# Designing a minibinder for a rosid CBS domain-containing protein

The target is a CBS domain-containing protein from rosids.

Target sequence: MVALRIEVLLGFNKSMLSPYLLPQVLPGNPIERIMLPLETVRPLSGSLELKKVVMRLYREPVVPIIDDWGSCIGLLHREDCCEMNAPLSTMMRSPPPCVTTTTSIGHVVDLVLKKKYKMVIVVKHNNLNGTTHGSRAVGVFTAE

Starting binder sequence: HETAEERELRRLAEMGLAALRSGEVDDEEDLDDAEEALRFLRRRISRDPELYRERRRIVREMRRQIRRARAAAQ

A model of the two together, with the target as the first chain:
Amino acid sequence: MVALRIEVLLGFNKSMLSPYLLPQVLPGNPIERIMLPLETVRPLSGSLELKKVVMRLYREPVVPIIDDWGSCIGLLHREDCCEMNAPLSTMMRSPPPCVTTTTSIGHVVDLVLKKKYKMVIVVKHNNLNGTTHGSRAVGVFTAE
Amino acid sequence: HETAEERELRRLAEMGLAALRSGEVDDEEDLDDAEEALRFLRRRISRDPELYRERRRIVREMRRQIRRARAAAQ
Repeated sequence: MVALRIEVLLGFNKSMLSPYLLPQVLPGNPIERIMLPLETVRPLSGSLELKKVVMRLYREPVVPIIDDWGSCIGLLHREDCCEMNAPLSTMMRSPPPCVTTTTSIGHVVDLVLKKKYKMVIVVKHNNLNGTTHGSRAVGVFTAE
Repeated sequence: HETAEERELRRLAEMGLAALRSGEVDDEEDLDDAEEALRFLRRRISRDPELYRERRRIVREMRRQIRRARAAAQ
């Protein structure tokens, strides 16, 4: 699945949008239709030291941070990276802003623009015995 | 007068060069990321000639370190 970033959506609308090329991005559709799957953005372990991964930050102004169990525990913003020998978890912003897989595209775009988020984590609630039992990060939505 | 963006880019370039010199950027994926970082820095033009010359110096040294790291990995 090819996920679209917010700058692609806005760029299409402003400069080169063809209406029949973007029916899947209607504001009422769930964000999971356009999100990037979490594994494709190569999340980083919070235990890594900045010096190991600083090269990612040139092109990736925000990177998701995971713990040893794969749970997303924060977002590392390029502007907050200042200690080469420090673990990423000490510089990340936590908790990450989250929406669910069923949150509408329109709502997520509005949230991102209003709060000026660069990245939002998309979570899926785990159900056990009909009750929500935690949540799992399954994707991201990015802004440029 | 240095903009906030130029200050951030210079800071990141200095950190990247230090990481390359430390040997911590040594596998193929990390070196590919370093090549992308180098390309990112080369595409940014500074309005201040002195800041631009300093960034070009760092970029040249980063490229040298990347080549050394790739050769060592062969």

Every structure and effect on binding described here is a computed prediction, not a measurement.

## Helix 1 and the target surface from M55 to R78

The first candidate changed the binder by E8->S/L12->V/A13->F/E29->Q. E8 and E29 had formed salt bridges with target R78 and R42, respectively. L12 had rested against target Y58 and R78, with a backbone hydrogen bond to Y58, which A13 only grazed. The set was predicted to diminish binding, so the starting design remained the current lead. V12 reached target V54 and F13 met Y58, but both salt bridges disappeared and binder L41 left Y58. Those losses may have outweighed the new nonpolar contacts.

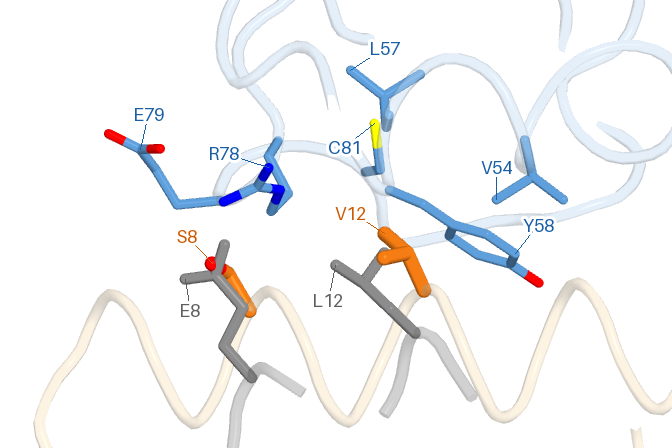
L12->V and E8->S near target V54, Y58 and R78, with old side chains in gray, new ones in orange and target residues in blue. The close-ups each come from a single predicted structure, whose polar contacts are dashed; only those that persist from model to model count as bonds in the text.

Next came L20->Y/E29->L/A34->S/L41->V. L20 and A34 had touched target M55, L41 had touched target Y58, and E29 had paired with target R42. This was predicted to be severely damaging. No reliable bound arrangement emerged, perhaps because three nonpolar contacts were reshaped and a charge removed at once.

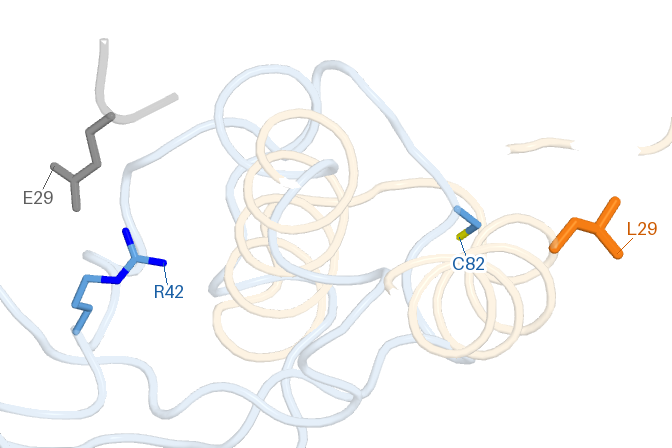
E29->L near target R42 and C82, overlaid on the earlier design's pose.

In R11->W/L20->E/D33->E/F40->Y, the original R11 had hydrogen-bonded to the backbone of target R78 and C81. L20 and D33 had contacted target M55, with D33 also reaching R56 and bridging to R42, while F40 lay against target Y58 and R59. Predicted binding fell sharply, and the binder could not be placed with confidence. Tryptophan lacks arginine's flexible reach and multiple hydrogen-bond donors, and glutamate is a poor partner for methionine, so either could have contributed.

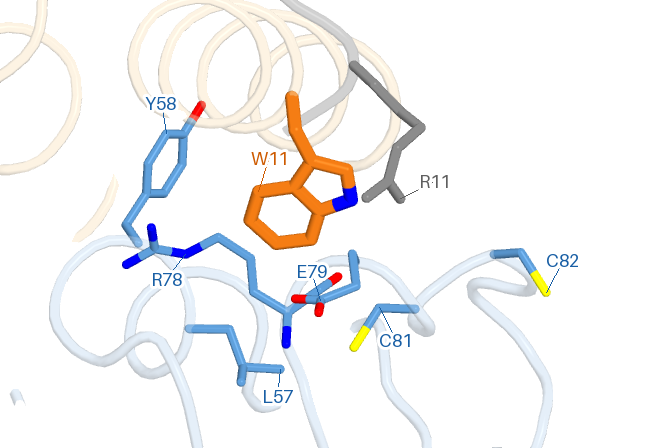
R11->W beside target R78, E79 and C81.

The candidate E8->R/L20->A/D26->S/F40->M altered the binder's salt bridges to target R78 (from E8) and K52 (from D26), along with L20 at target M55 and F40 at target Y58 and R59. It was predicted to diminish binding greatly, leaving the complex uncertain. Removing two acids and adding an arginine probably suited this positively charged surface badly, though the nonpolar changes may also have mattered.

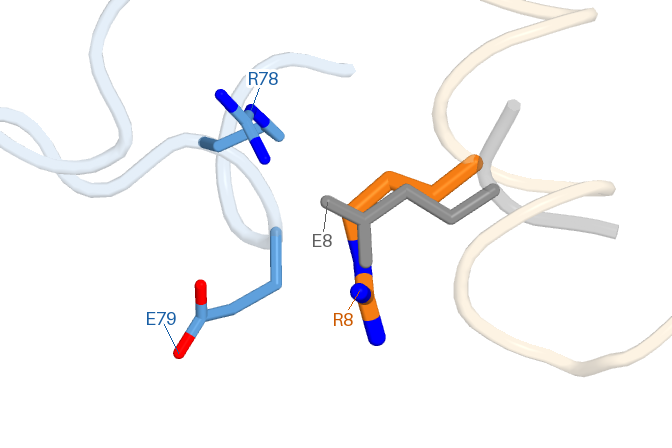
E8->R beside target R78 and E79.

E8->N/R11->S/A19->F/E24->D replaced the two residues that had engaged target R78 and the backbone at C81, plus A19 and E24, which had touched target K51. The combination was predicted to be highly damaging. N8 hydrogen-bonded to the backbone of target R78 and F19 still met K51, but S11 made no lasting contact and D24 scarcely reached K51. Binder M15 also lost target V54, and D33 lost its salt bridge. Serine was probably too short to do arginine's job, and the bulky F19 may have disturbed its neighbor M15.

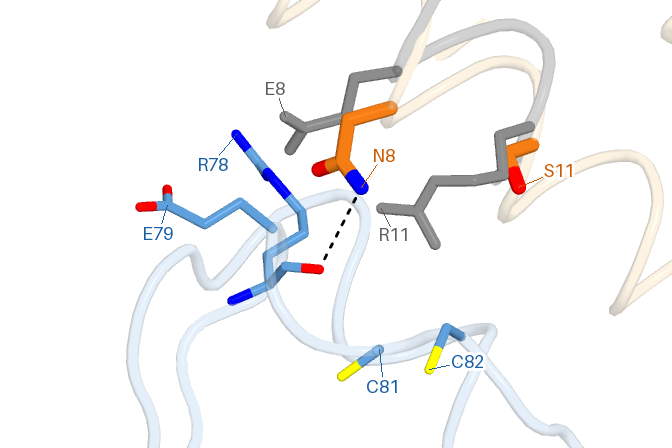
E8->N and R11->S near target R78, E79 and C81.

With R11->Q/L12->F/L20->R/F40->N, the substitutions fell on R11's hydrogen bonds to the target backbone, the contacts of L12 and F40 with target Y58, and that of L20 with target M55. A large loss of binding was predicted, with no dependable docking. Two hydrophobic residues had become polar, which plausibly undermined the nonpolar center of the interface.

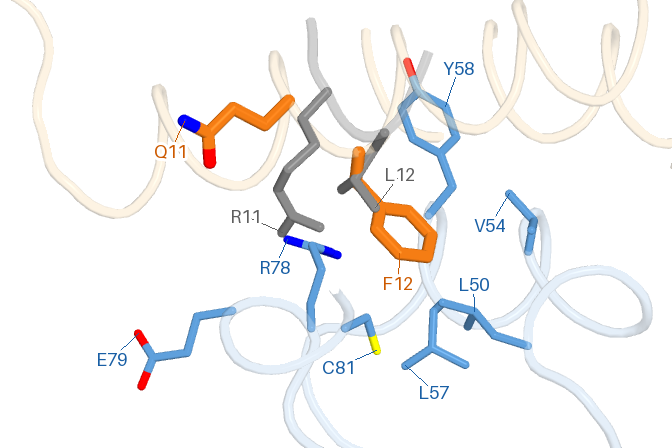
L12->F and R11->Q among target V54, L57, Y58 and R78.

## The edges around target K51, M84 and R42

A18->R/A19->V/E24->D/F40->Y began from an A18 with no regular target contact, A19 and E24 at target K51, and F40 at target Y58 and R59. These substitutions were predicted to be tolerated, with little net change, and were not kept. R18 and V19 reached target M84, D24 formed a salt bridge with K51, and Y40 retained the phenylalanine's partners, while binder M15 lost target V54. Extra contacts at the rim apparently added little. The result also suggested that D24 and Y40 had not been the main trouble in their earlier combinations.

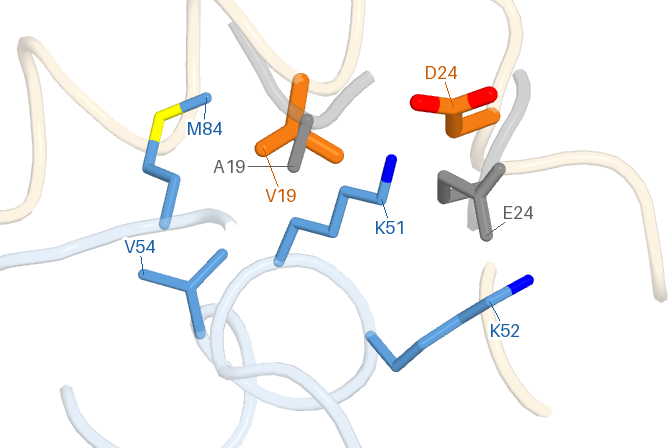
A19->V and E24->D near target K51, K52 and M84.

The pair L20->F/E29->K changed a leucine that had touched target M55 and a glutamate paired with target R42. It was predicted to be very damaging, and no convincing complex formed. Lysine could repel R42, but this was also another poor result involving binder position 20, whose replacements had by now been aromatic, small, acidic and basic.

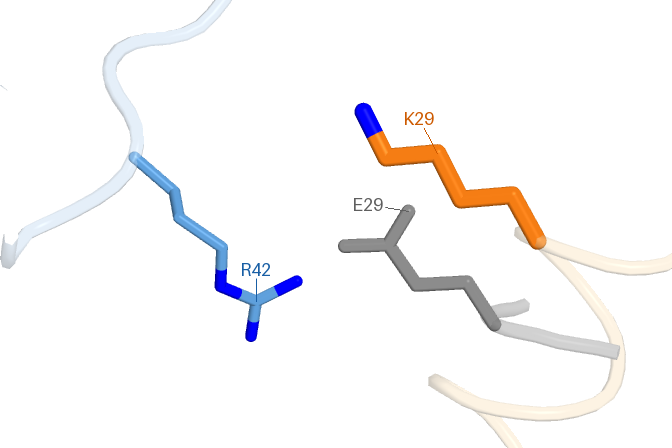
E29->K beside target R42.

M15->L/A19->M exchanged one hydrophobic residue for another at two sites: M15 had lain against target V54 and M84, and A19 against target K51. The pair was predicted to diminish binding steeply, and the binder's position became uncertain. Shape may matter more than hydrophobicity here, since leucine is branched and shorter than methionine, and M19 would need much more room than alanine.

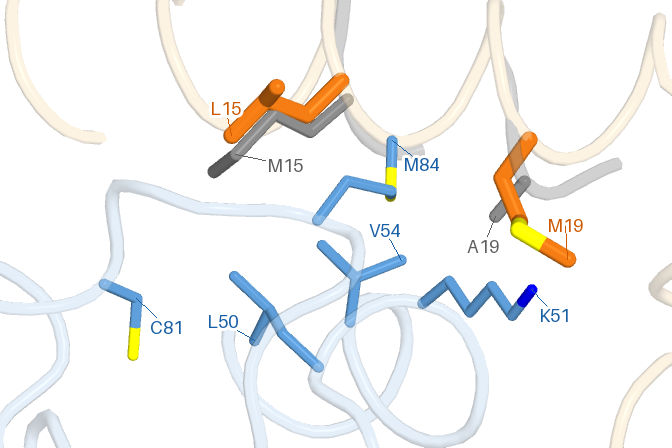
M15->L and A19->M near target K51, V54 and M84.

E24->A/D33->E shortened the loop residue touching target K51 and lengthened the acid that had bridged to target R42 while contacting M55 and R56. The pair was predicted to boost binding and became the current lead. A24 still touched K51. E33 kept the aspartate's partners and added a salt bridge to target R59, despite lying near the like-charged target E60. Its extra reach was a plausible benefit, although A24 could equally have helped. Binder E8 and E29 lost their salt bridges, so those seemed dispensable.

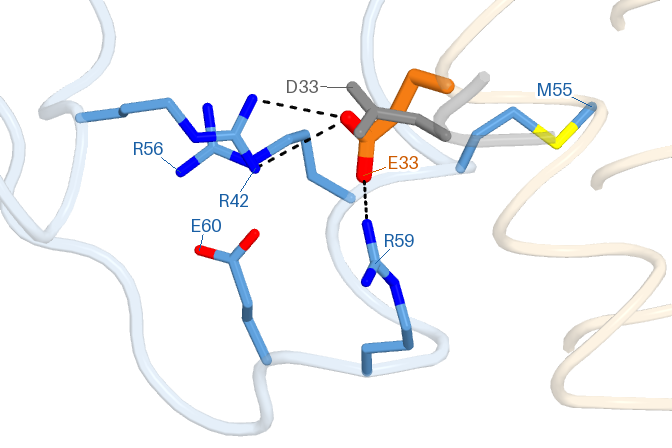
D33->E among target R42, M55, R56, R59 and E60.

## The center at target M55 and Y58

On this new background, L12->R/A19->I/A34->G/M62->N replaced L12, which touched target L57, Y58 and R78, A19 at target K51, and A34 and M62 at target M55. The outcome was predicted to be strongly damaging, without a trustworthy bound structure. R12 would bring positive charge into a largely nonpolar site beside target R78, while glycine and asparagine might have loosened the binder's helices.

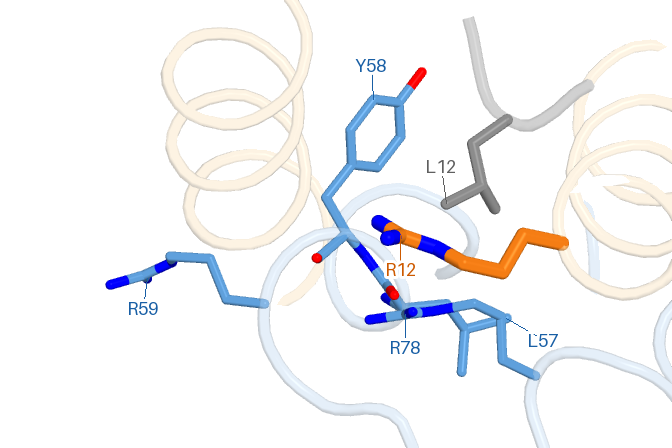
L12->R near target L57, Y58 and R78, overlaid on the earlier design's pose.

A37->M/F40->L enlarged the residue facing target M55 and Y58 and shrank the one facing Y58 and R59. Predicted binding was essentially unchanged, and the current lead stayed. Both new side chains kept those partners. Binder V25 gained contact with target M55 as M62 lost it, and the backbone hydrogen bonds from binder L12 and A13 to target Y58 disappeared. This looked like an even trade, and suggested that position 40 did not need an aromatic ring.

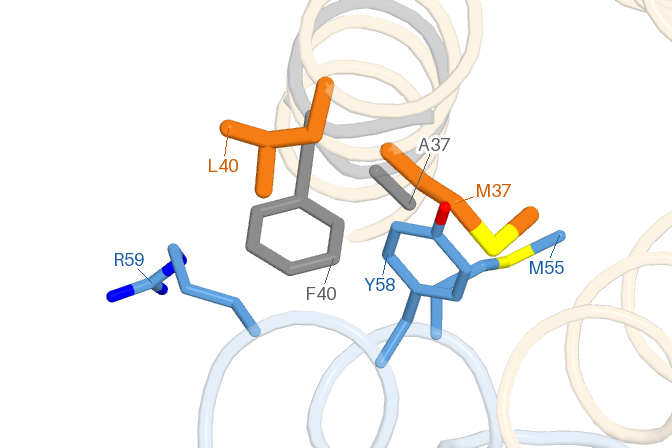
A37->M and F40->L against target M55, Y58 and R59.

Before the substitutions A13->L/L20->G/A34->S/E36->A, A13 had made a backbone hydrogen bond to target Y58, L20 and A34 had touched target M55, and E36 had bridged to target R59. The set was predicted to diminish binding drastically, and no clear binding mode remained. Glycine would remove the leucine's bulk and weaken helix 1, though the other three changes could have shared the blame.

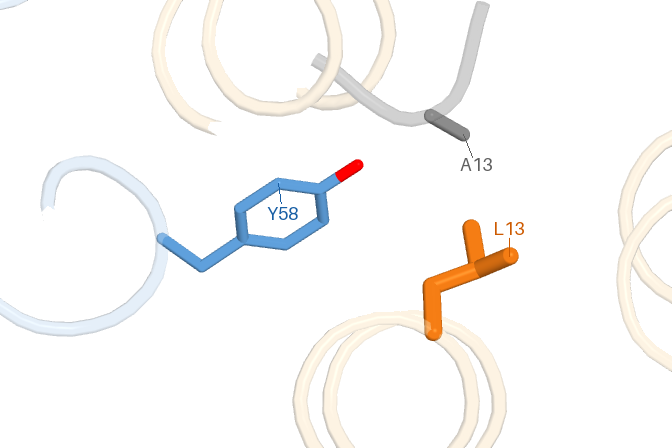
A13->L beside target Y58, overlaid on the earlier design's pose.

M15->F/L20->Y put aromatic rings in place of the methionine at target V54 and M84 and the leucine at target M55. This was predicted to be heavily damaging, with the partners no longer reliably docked. Rigid rings may have fitted poorly where more flexible side chains had sat.

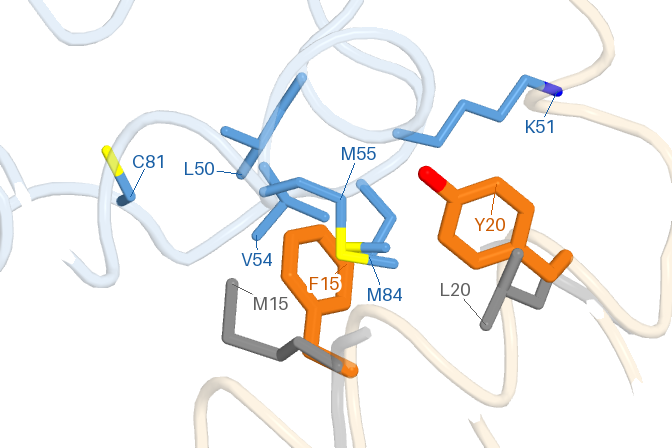
M15->F and L20->Y near target V54, M55 and M84, overlaid on the earlier design's pose.

A19->F/D30->E/E36->Q/F40->M involved A19 at target K51, the salt bridges from D30 to target K52 and from E36 to target R59, and F40 at target Y58 and R59. Binding was predicted to drop markedly, and the complex was poorly defined. Crowding by F19 was one possible cause, consistent with the earlier results for phenylalanine, methionine and isoleucine there, but the altered acids could also have contributed.

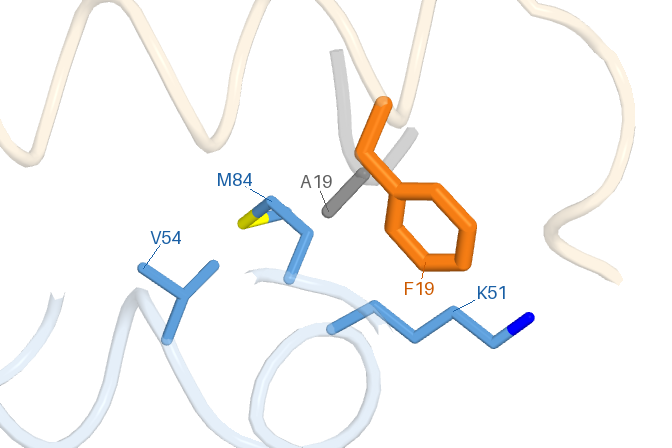
A19->F near target K51, V54 and M84.

The candidate L12->I/A37->M/F40->L/I58->L revisited A37 and F40, both on target Y58 and respectively on M55 and R59. It also changed L12, which touched target L57, Y58 and R78, and binder I58, which had no persistent target contact. The combination was predicted to be advantageous and became the current lead, carrying A24 and E33 forward.

I12 added target V54 to the leucine's partners, M37 and L40 kept their contacts, and L58 stayed clear of the target. The backbone hydrogen bonds to target Y58 were lost, and binder V25 met target M55 as L20 and M62 withdrew. Since M37 and L40 had been neutral by themselves, the gain probably depended on I12, L58 or both. Isoleucine may fill its site better, although the smaller V12 had also reached V54 in a candidate predicted to bind less well. Any effect of L58 was presumably through the binder's own fold.

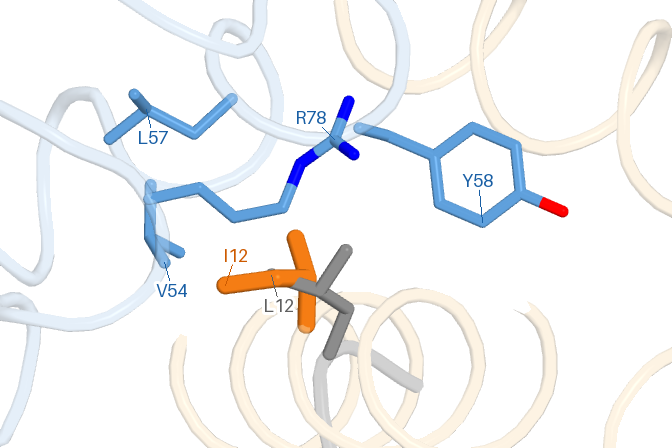
L12->I among target V54, L57, Y58 and R78.

## Around target V54, Y58 and R59

M15->K/R44->L changed a methionine that now touched target V54, C82 and M84, and an arginine that only brushed target Y58. The pair was predicted to diminish binding and was set aside. K15 retained only M84, L44 hardly reached Y58, and binder E36 lost its salt bridge to target R59. Lysine is long and flexible like methionine, but its charged tip probably suited this nonpolar patch poorly.

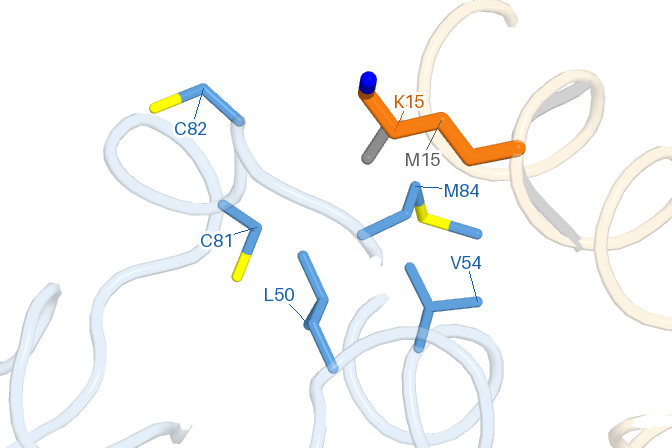
M15->K near target V54, C82 and M84.

L9->A/E33->D trimmed a leucine lying against target Y58 and R78 and restored the shorter acid where E33 had bridged target R42 and R59. It was predicted to be tolerated, with no clear gain, so the current lead held. A9 kept only Y58, and D33 lost R59, while binder E29 regained its bridge to target R42. The acids may have compensated for one another, and the result cautioned against crediting E33 alone for the earlier improvement.

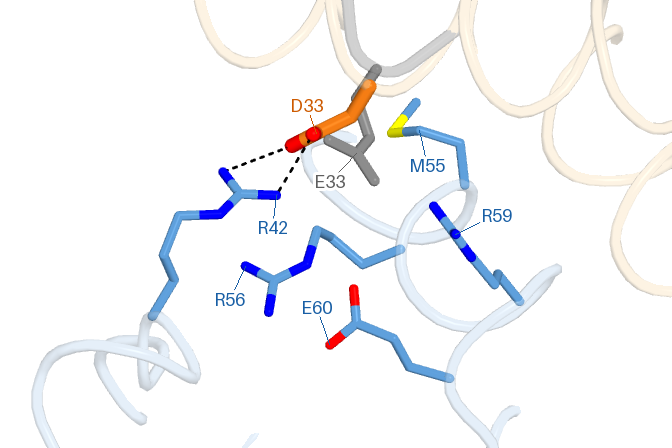
E33->D among target R42, R56, R59 and E60.

M37->V/L41->F altered two residues on target Y58, with M37 also touching target M55. Binding was predicted to stay about the same, and neither substitution was kept. Both side chains retained their partners. Binder L20 replaced V25 at target M55, and E8 regained its bridge to target R78 as E36 lost its bridge to R59. This face of helix 2 seemed to accept several nonpolar shapes.

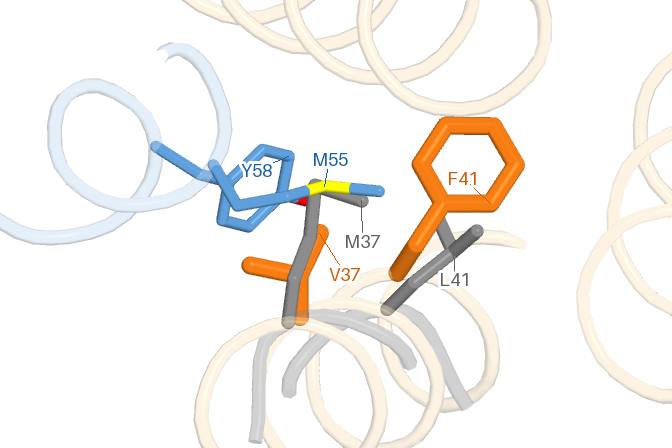
M37->V and L41->F against target M55 and Y58.

## What the target wants from a binder

The best design overall carried L12->I/E24->A/D33->E/A37->M/F40->L/I58->L. It was predicted to bind far better than the starting design, with a confidently modelled interface.

Final binder sequence: HETAEERELRRIAEMGLAALRSGAVDDEEDLDEAEEMLRLLRRRISRDPELYRERRRLVREMRRQIRRARAAAQ

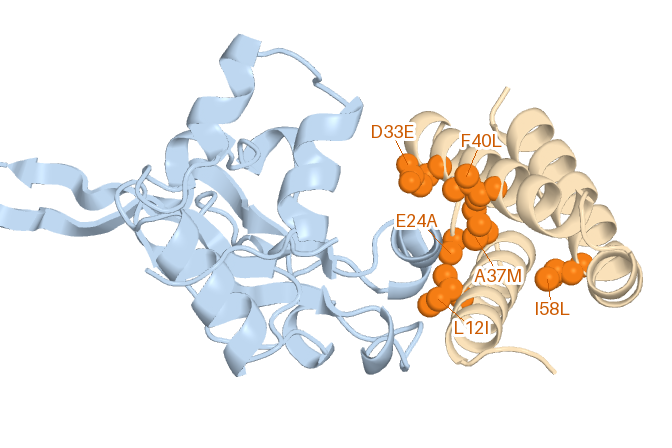
The final complex, with the target in pale blue, the binder in pale orange and side chains that differ from the start as orange spheres.

The predictions favor a nonpolar center covering target V54, M55, L57 and Y58. On helix 1, that meant isoleucine at binder position 12, methionine at 15 and a small residue at 19, with R11 hydrogen-bonding to the target backbone at R78 and C81. On helix 2, positions 37, 40 and 41 were more forgiving, accepting different hydrophobic side chains against target Y58.

Around this center, the predictions favor acids facing the target's basic residues: binder D26, D27 and D30 at K52, E33 at R42 and R59, and E36 at R59. Several salt bridges came and went without harm, so overall charge matching may matter more than any one pair.

The predictions argue against charged or aromatic residues at positions 12 and 15, large residues at 19, and positive charges facing the target's arginines. Every candidate replacing R11, L20 or A34 fared much worse, although none of these was changed alone. Because L20 no longer touched the target in the final design, its value may lie in supporting the binder's own shape.